# Designing a nanobody against a bacterial cupin

The target is a bacterial cupin, or possibly one domain of it: MKATIKYFDKAQEYYFQEGCFITEVSNSSDDEGLSIVQARVEPGRTTAWHFLTESVERYVILEGCGEVELGKQEISRVKAGDVVIIPAGMLQRITNNGKQDLKFLAICSPRFKTESYREG

The starting binder is a nanobody (VHH): QVQLQESGGGLVQAGGSLRLSCAASGSTISSLNLGWYRQAPGKLRELVAAITISGDIYYADSVKGRFTISRDNAKNTVYLQMNSLKAEDTAVYYCNAIEFSSWGPENYWGQGTQVTVSS

Predicted complex (target, then binder):
Amino acid sequence: MKATIKYFDKAQEYYFQEGCFITEVSNSSDDEGLSIVQARVEPGRTTAWHFLTESVERYVILEGCGEVELGKQEISRVKAGDVVIIPAGMLQRITNNGKQDLKFLAICSPRFKTESYREG
Amino acid sequence: QVQLQESGGGLVQAGGSLRLSCAASGSTISSLNLGWYRQAPGKLRELVAAITISGDIYYADSVKGRFTISRDNAKNTVYLQMNSLKAEDTAVYYCNAIEFSSWGPENYWGQGTQVTVSS
Repeated sequence: MKATIKYFDKAQEYYFQEGCFITEVSNSSDDEGLSIVQARVEPGRTTAWHFLTESVERYVILEGCGEVELGKQEISRVKAGDVVIIPAGMLQRITNNGKQDLKFLAICSPRFKTESYREG
Repeated sequence: QVQLQESGGGLVQAGGSLRLSCAASGSTISSLNLGWYRQAPGKLRELVAAITISGDIYYADSVKGRFTISRDNAKNTVYLQMNSLKAEDTAVYYCNAIEFSSWGPENYWGQGTQVTVSS
């Protein structure tokens, strides 16, 4: 791997089946160890229950507030600056019950691959 | 290598209907996330409707109940049925496809089709 810059480009944002919008920041086979995306959850939306088979996923909350549910346990509230660390195989979802977009980085190690995604 | 061609745009009176079509080539649409975006003059491009590989469907709140996205895998075509059209639906509508690979997602865009809703 050589030094590089991955420029953020909101124009490449897409809707993902989890129920949120994704902007890829870094996710390629040149860096198998880690991926980074920005996720955006619209007000009043809840992501689908899911888990990743192979990756630890980290939400780094950038904007807004959310209610995260892990392993179908009690709701935990999160706000900008908080980090949610989710082991591989753990069911997860997050709700934006606010009036503004909820934005967070989703950081996966090893990098996210769509075949790792499972609906729960 | 995925190519998208929109059709079906035009001028329509408020309250009317249009059906947009997007023919895909270079890949099968059953393996793509598909969407319709629109861009009005002076505004940012916004997602209007999407259908994922798994069949999950998204609608923007501004069009929910009026617009329907669908696909026909045999014709390799995605559609946007637009009913009860309003002046604020006036925009260029773009077909979008996303192909997922080991190199990440790749976005493909059509050239766009103009929809104009007159009062």

The site spans the target's strand residues Y14, Y15, F16, F21, E24 and E119, helical A11, Q12 and T114, and loop residues E13, Q17, N27 to S29, E42, R45 and R111. Numbering is sequential along each chain, not an antibody scheme.

The structures and binding effects below, however plausible, are computed rather than measured. Each variant modifies the working design, the best so far, beginning with a nanobody whose placement on the target is uncertain.

## 1. Y58F

Problem: What happens when Y58F removes a hydroxyl from CDR2?

Solution: Predicted affinity decreases, and the starting design stays. Neither version docks reliably, so contacts cannot say why.

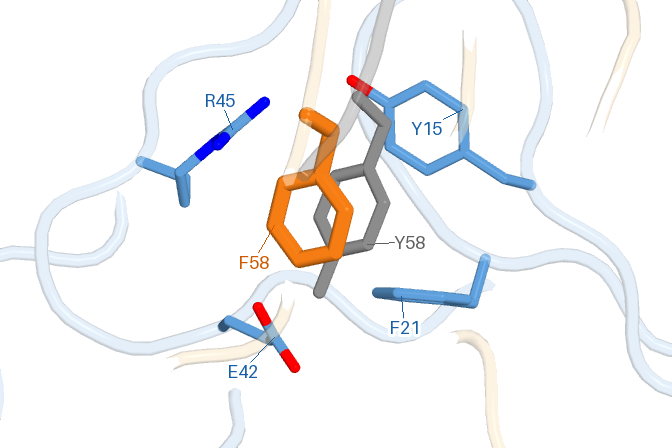
Y58F, with the old side chain gray, the new one orange, and target Y15, F21, E42 and R45 blue. The close-ups each come from a single predicted structure, whose polar contacts are dashed; the discussion ignores those that don't recur across predictions.

## 2. F100V+S102R+N107T

Problem: How does CDR3 respond to F100V+S102R+N107T?

Solution: The variant lowers predicted affinity and is dropped. It loses a ring and an amide and adds a charge, but without a dependable pose the cause stays open.

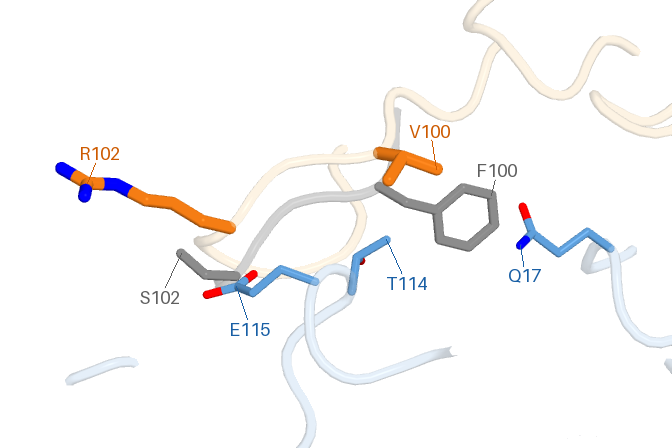
F100V and S102R near target Q17, T114 and E115, with the old binder overlaid on the new pose.

## 3. T52Y

Problem: Does T52Y, an aromatic ring in CDR2, help?

Solution: No, predicted affinity decreases, so T52 stays. Tyrosine may be too bulky, though both placements are too uncertain to show it.

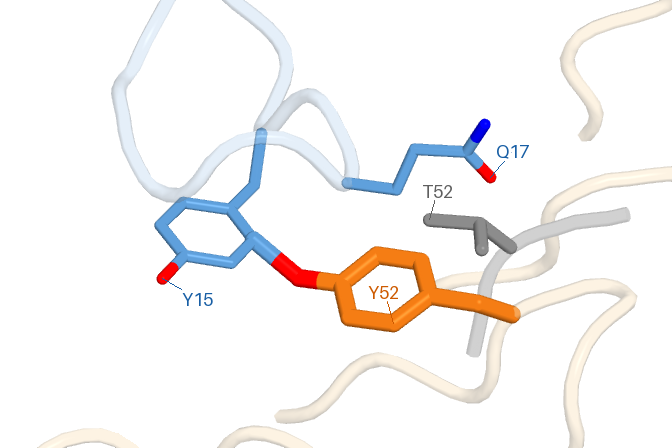
T52Y beside target Y15 and Q17.

## 4. A50R+S54K

Problem: What do the two positive charges of A50R+S54K bring to CDR2?

Solution: A decrease in predicted affinity, and neither is kept. Size or charge could be responsible, but the binder still lacks a clear pose.

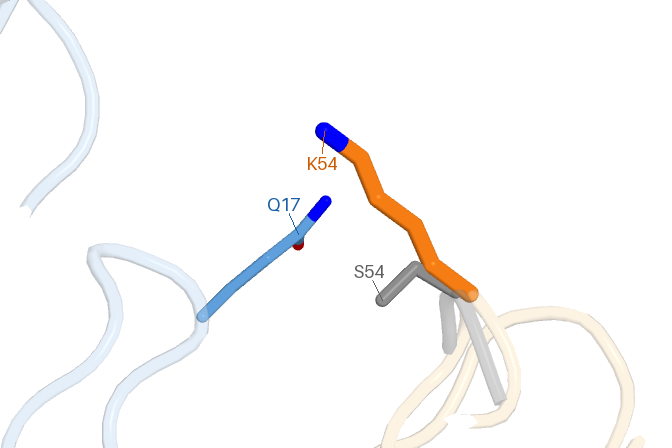
S54K near target Q17, with the old binder superposed on the new pose.

## 5. P105A

Problem: What follows when P105A removes the proline from CDR3?

Solution: Predicted affinity increases, making this the working design. A credible pose emerges, with A105 against target Y14 and its backbone hydrogen-bonded to target E24. Unlike proline, alanine has a backbone NH and no ring restricting it, which plausibly allows this fit.

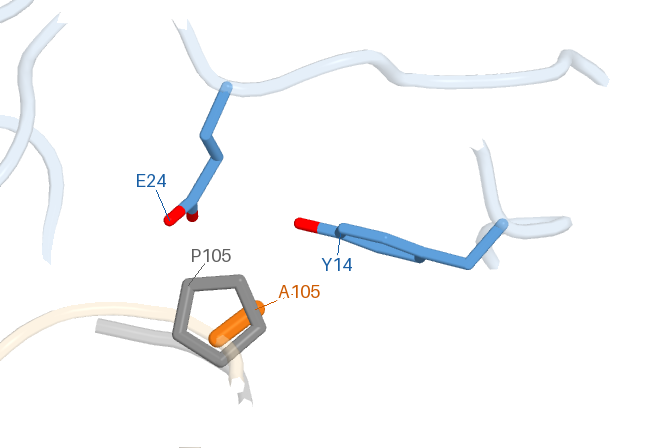
P105A with target Y14 and E24.

## 6. S54R

Problem: Is there a place in CDR2 for the arginine of S54R?

Solution: Predicted affinity decreases sharply, so serine stays. S54 hydrogen-bonds to target Q17, whereas with arginine the whole pose becomes uncertain. The long, charged side chain probably fits poorly here.

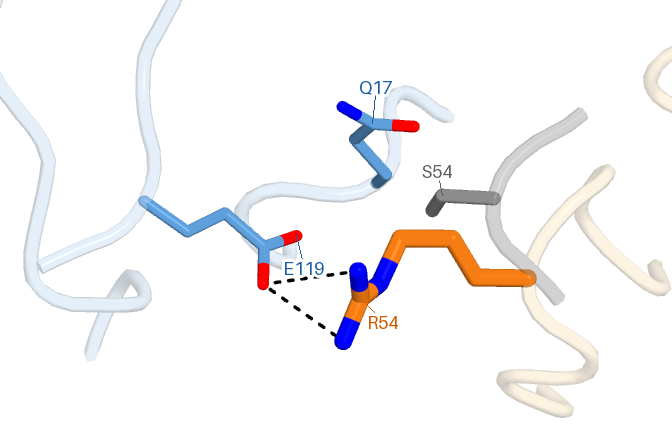
S54R beside target Q17 and E119.

## 7. D56S+S102A+N107T

Problem: How does D56S+S102A+N107T, spanning CDR2 and CDR3, fare?

Solution: Predicted affinity is about the same, and the working design stands. S56 still touches target Q17 but loses the hydrogen bond to target Y15. A102 keeps its backbone bonds, while T107 retains only the side-chain bond to target Q12. A new bond from binder Y37 to the backbone of target E13 may offset the losses.

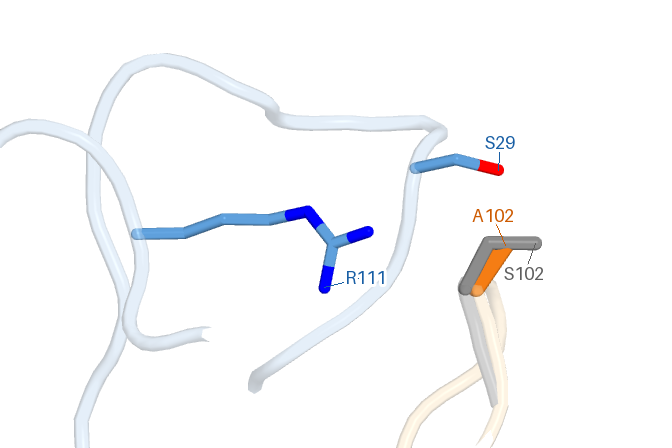
S102A with target S29 and R111.

## 8. S102V

Problem: Does branching this CDR3 side chain with S102V matter?

Solution: Predicted affinity holds roughly steady, and S102 remains. Both residues bond through their backbone to target R111 and the backbone of target S29, which likely explains the tolerance.

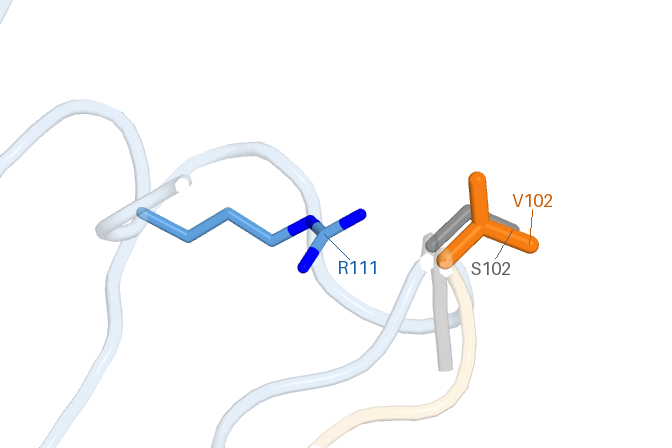
S102V beside target R111.

## 9. T52S+I57W

Problem: What if T52S+I57W shrinks one CDR2 residue and enlarges another?

Solution: A large decrease in predicted affinity rules the pair out. T52 rests against target Y15 and Q17, and I57 grazes that tyrosine, but the variant has no reliable pose. The missing methyl, the bulky indole or both could be responsible.

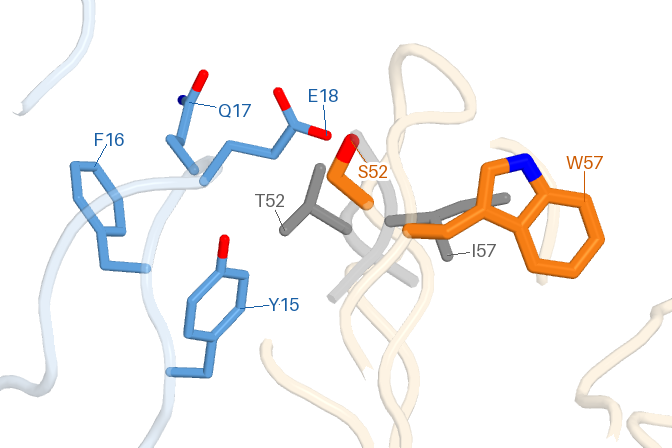
T52S and I57W with target Y15, F16, Q17 and E18.

## 10. S54T

Problem: What does one extra methyl in CDR2, from S54T, do?

Solution: It increases predicted affinity and is carried forward. T54 trades serine's hydrogen bond to target Q17 for packing, and binder N33 now bonds to that glutamine. The target residue thus has both a polar partner and a surface to lean on, a likely source of the gain.

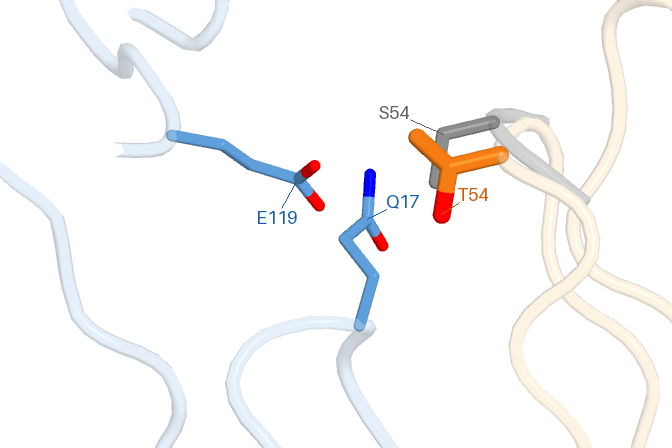
S54T beside target Q17 and E119.

## 11. D56Q+Y59F+N107D

Problem: D56Q+Y59F+N107D moves a negative charge from CDR2 to CDR3 and removes a hydroxyl. With what result?

Solution: Predicted affinity decreases, and the variant is set aside. Q56 loses the hydrogen bond to target Y15, and binder A50 no longer contacts that ring. D107 only brushes target Q12, where asparagine bonds to both backbone and side chain, perhaps because aspartate lacks a side-chain donor. F59 keeps its backbone bond to target R45. No mutation can be singled out.

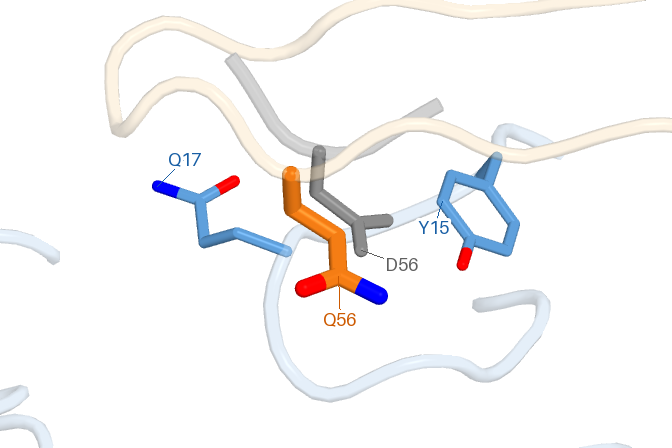
D56Q with target Y15 and Q17.

## 12. T52V+Y58N+A105S

Problem: How do CDR2 and CDR3 take to T52V+Y58N+A105S?

Solution: Predicted affinity falls steeply, so none is kept. In the working design, Y58 lies against target Y15, F21, E42 and R45 and hydrogen-bonds to that glutamate. The variant cannot be placed reliably. The lost ring is a reasonable suspect, but the other two positions also touch the target.

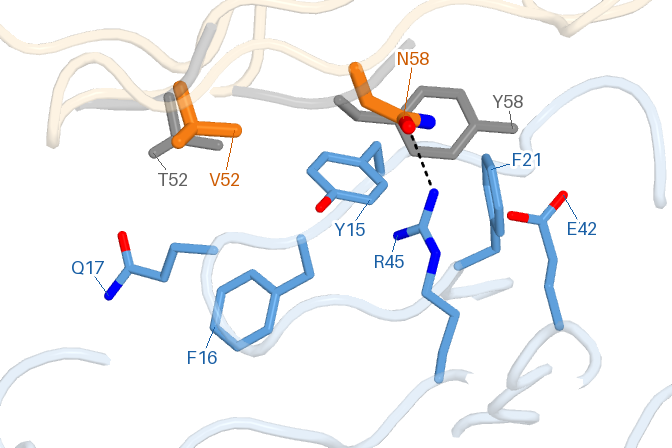
Y58N and T52V among target Y15, F16, Q17, F21, E42 and R45.

## 13. A50D+Y58H

Problem: Does a more polar CDR2, through A50D+Y58H, suit the site?

Solution: Predicted affinity decreases greatly, and the working design is unchanged. A50 and Y58 both contact target Y15, and replacing them leaves the pose uncertain. Burying an aspartate beside that ring may be costly, and histidine may not fill tyrosine's space.

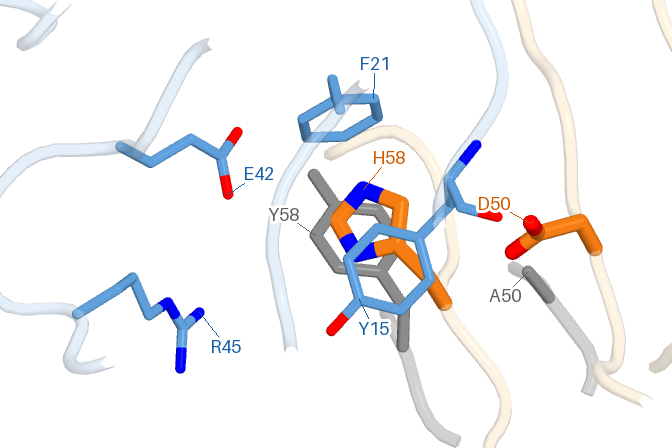
Y58H and A50D with target Y15, F21, E42 and R45.

## 14. Y58G

Problem: What happens when Y58G alone removes this CDR2 side chain?

Solution: The decrease in predicted affinity is large, and Y58 stays. Glycine cannot supply the packing or the hydrogen bond to target E42, and no convincing pose remains. This isolates the importance of position 58, although added backbone flexibility may contribute.

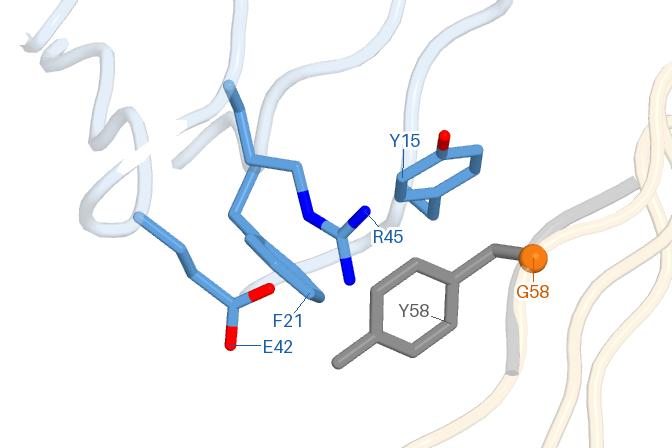
Y58G with target Y15, F21, E42 and R45.

## 15. W103D

Problem: W103D swaps a large aromatic for a small acid in CDR3. Which does the site prefer?

Solution: Aspartate increases predicted affinity and joins the working design. Tryptophan only skims target N27, S28 and S29, whereas D103 hydrogen-bonds to both the backbone and side chain of target S29. This polar loop apparently rewards bonding partners more than bulk.

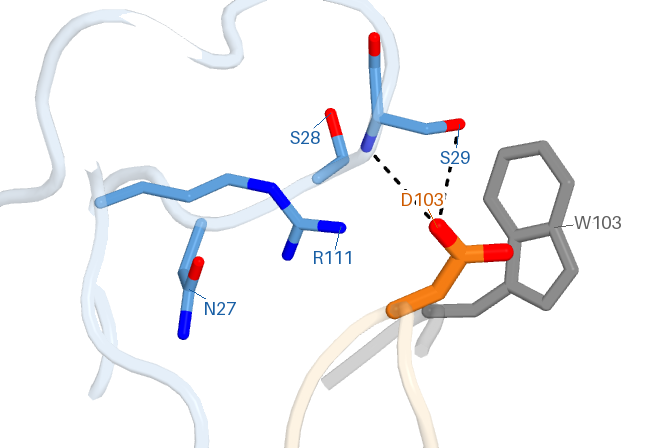
W103D beside target N27, S28, S29 and R111.

## 16. Y58N+F100M

Problem: What comes of Y58N+F100M, replacing one ring each in CDR2 and CDR3?

Solution: Predicted affinity decreases markedly, and the variant is discarded. N58 touches target Y15 and bonds to target R45, but loses target F21 and E42. M100 keeps target F16 and T114 but loses target Y14. Binder T54 and D56 also leave target Q17, and binder Y59 loses its bond to target R45. A new salt bridge from D103 to target R111 and a backbone bond from S101 to target T114 evidently do not compensate.

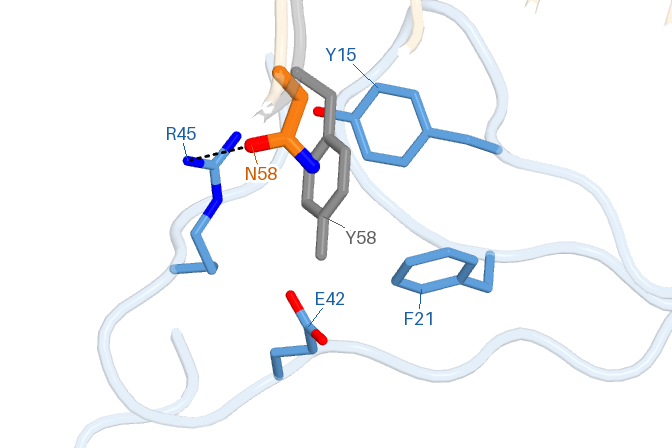
Y58N with target Y15, F21, E42 and R45.

## 17. Y59K+I98V

Problem: How does Y59K+I98V, adding a charge to CDR2 and trimming CDR3, turn out?

Solution: Predicted affinity increases, and both mutations are adopted. K59 preserves the backbone bond to target R45, V98 still meets target Y14, and binder N107 loses its bond to the side chain of target Q12. These contacts do not explain the gain.

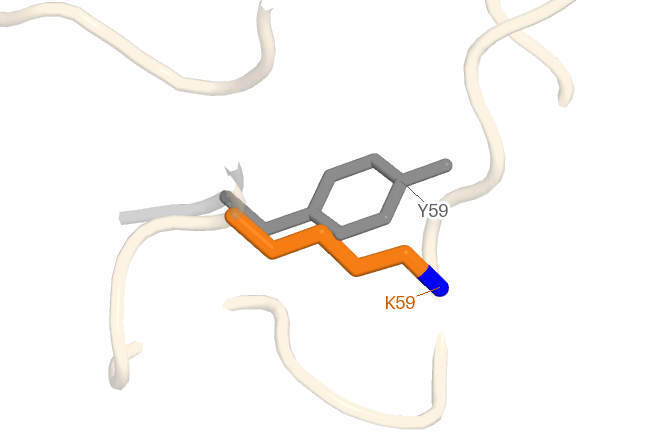
Y59K, with no target residue near enough to draw.

## 18. D56T+E99L+S101T

Problem: What is the effect of D56T+E99L+S101T, which removes two negative charges across CDR2 and CDR3?

Solution: An increase in predicted affinity makes this the working design. T56 gives up aspartate's bond to target Y15 and only lightly touches target Y15, Q17 and E119. Positions 99 and 101 make no lasting target contact before or after. Binder N33 gains a bond to the backbone of target Y15, suggesting an indirect effect that cannot be assigned to one mutation.

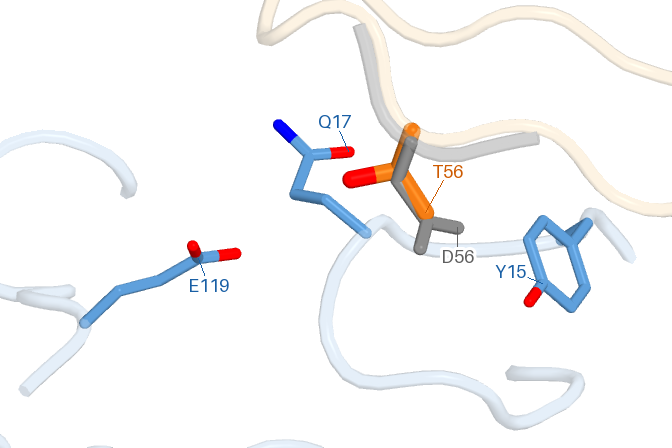
D56T near target Y15, Q17 and E119.

## 19. T52Q

Problem: Does the longer reach of T52Q in CDR2 make a difference?

Solution: Predicted affinity is essentially unchanged, so T52 stays. Glutamine keeps the packing against target Y15 and Q17 and adds a bond to the latter's backbone. Binder N33, however, loses its bond to the backbone of target Y15, and the two changes may cancel.

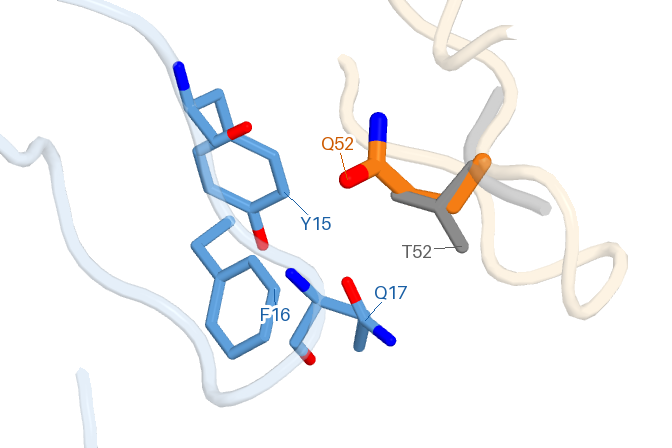
T52Q with target Y15, F16 and Q17.

## What the target wants

The best design overall is variant 18: QVQLQESGGGLVQAGGSLRLSCAASGSTISSLNLGWYRQAPGKLRELVAAITITGTIYKADSVKGRFTISRDNAKNTVYLQMNSLKAEDTAVYYCNAVLFTSDGAENYWGQGTQVTVSS

It carries S54T+D56T+Y59K+I98V+E99L+S101T+W103D+P105A, with a confidently modelled interface and far higher predicted affinity than the start.

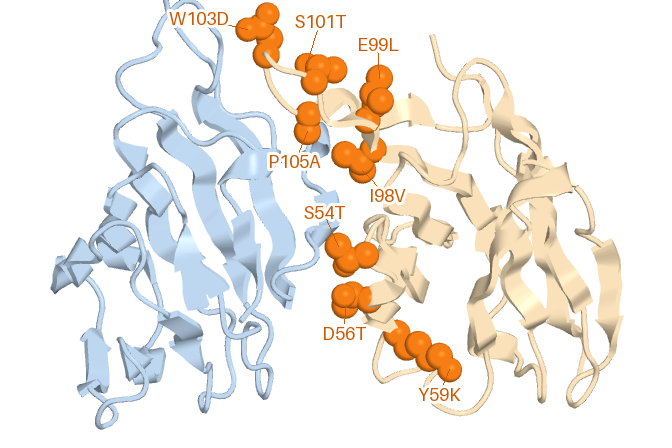
The final complex, with the target pale blue, the binder pale orange, and side chains that differ from the start as orange spheres.

The predictions favor covering the target's aromatic strand residues. Tyrosine at binder position 58 is central, meeting target Y15 and F21 alongside framework L47 and bonding to target E42. Nonpolar V98, F100 and A105 in CDR3 gather around target Y14, with alanine preferred over proline where the backbone meets target E24.

Around this core, they favor compact polar residues: threonines at 52 and 54 beside target Q17, and aspartate at 103 for target S29. Binder N33 bonds to target Y15 and Q17, binder N107 to the backbone of target Q12, and framework D61 forms a salt bridge with target R45. Binder positions 59 and 102 bond through their backbones and accept several side chains.

The models disfavor replacing Y58 or placing arginine at 54 or tyrosine at 52. Charges at 50, tryptophan at 57 and loss of the F100 ring also look risky, though each is tested only in combination.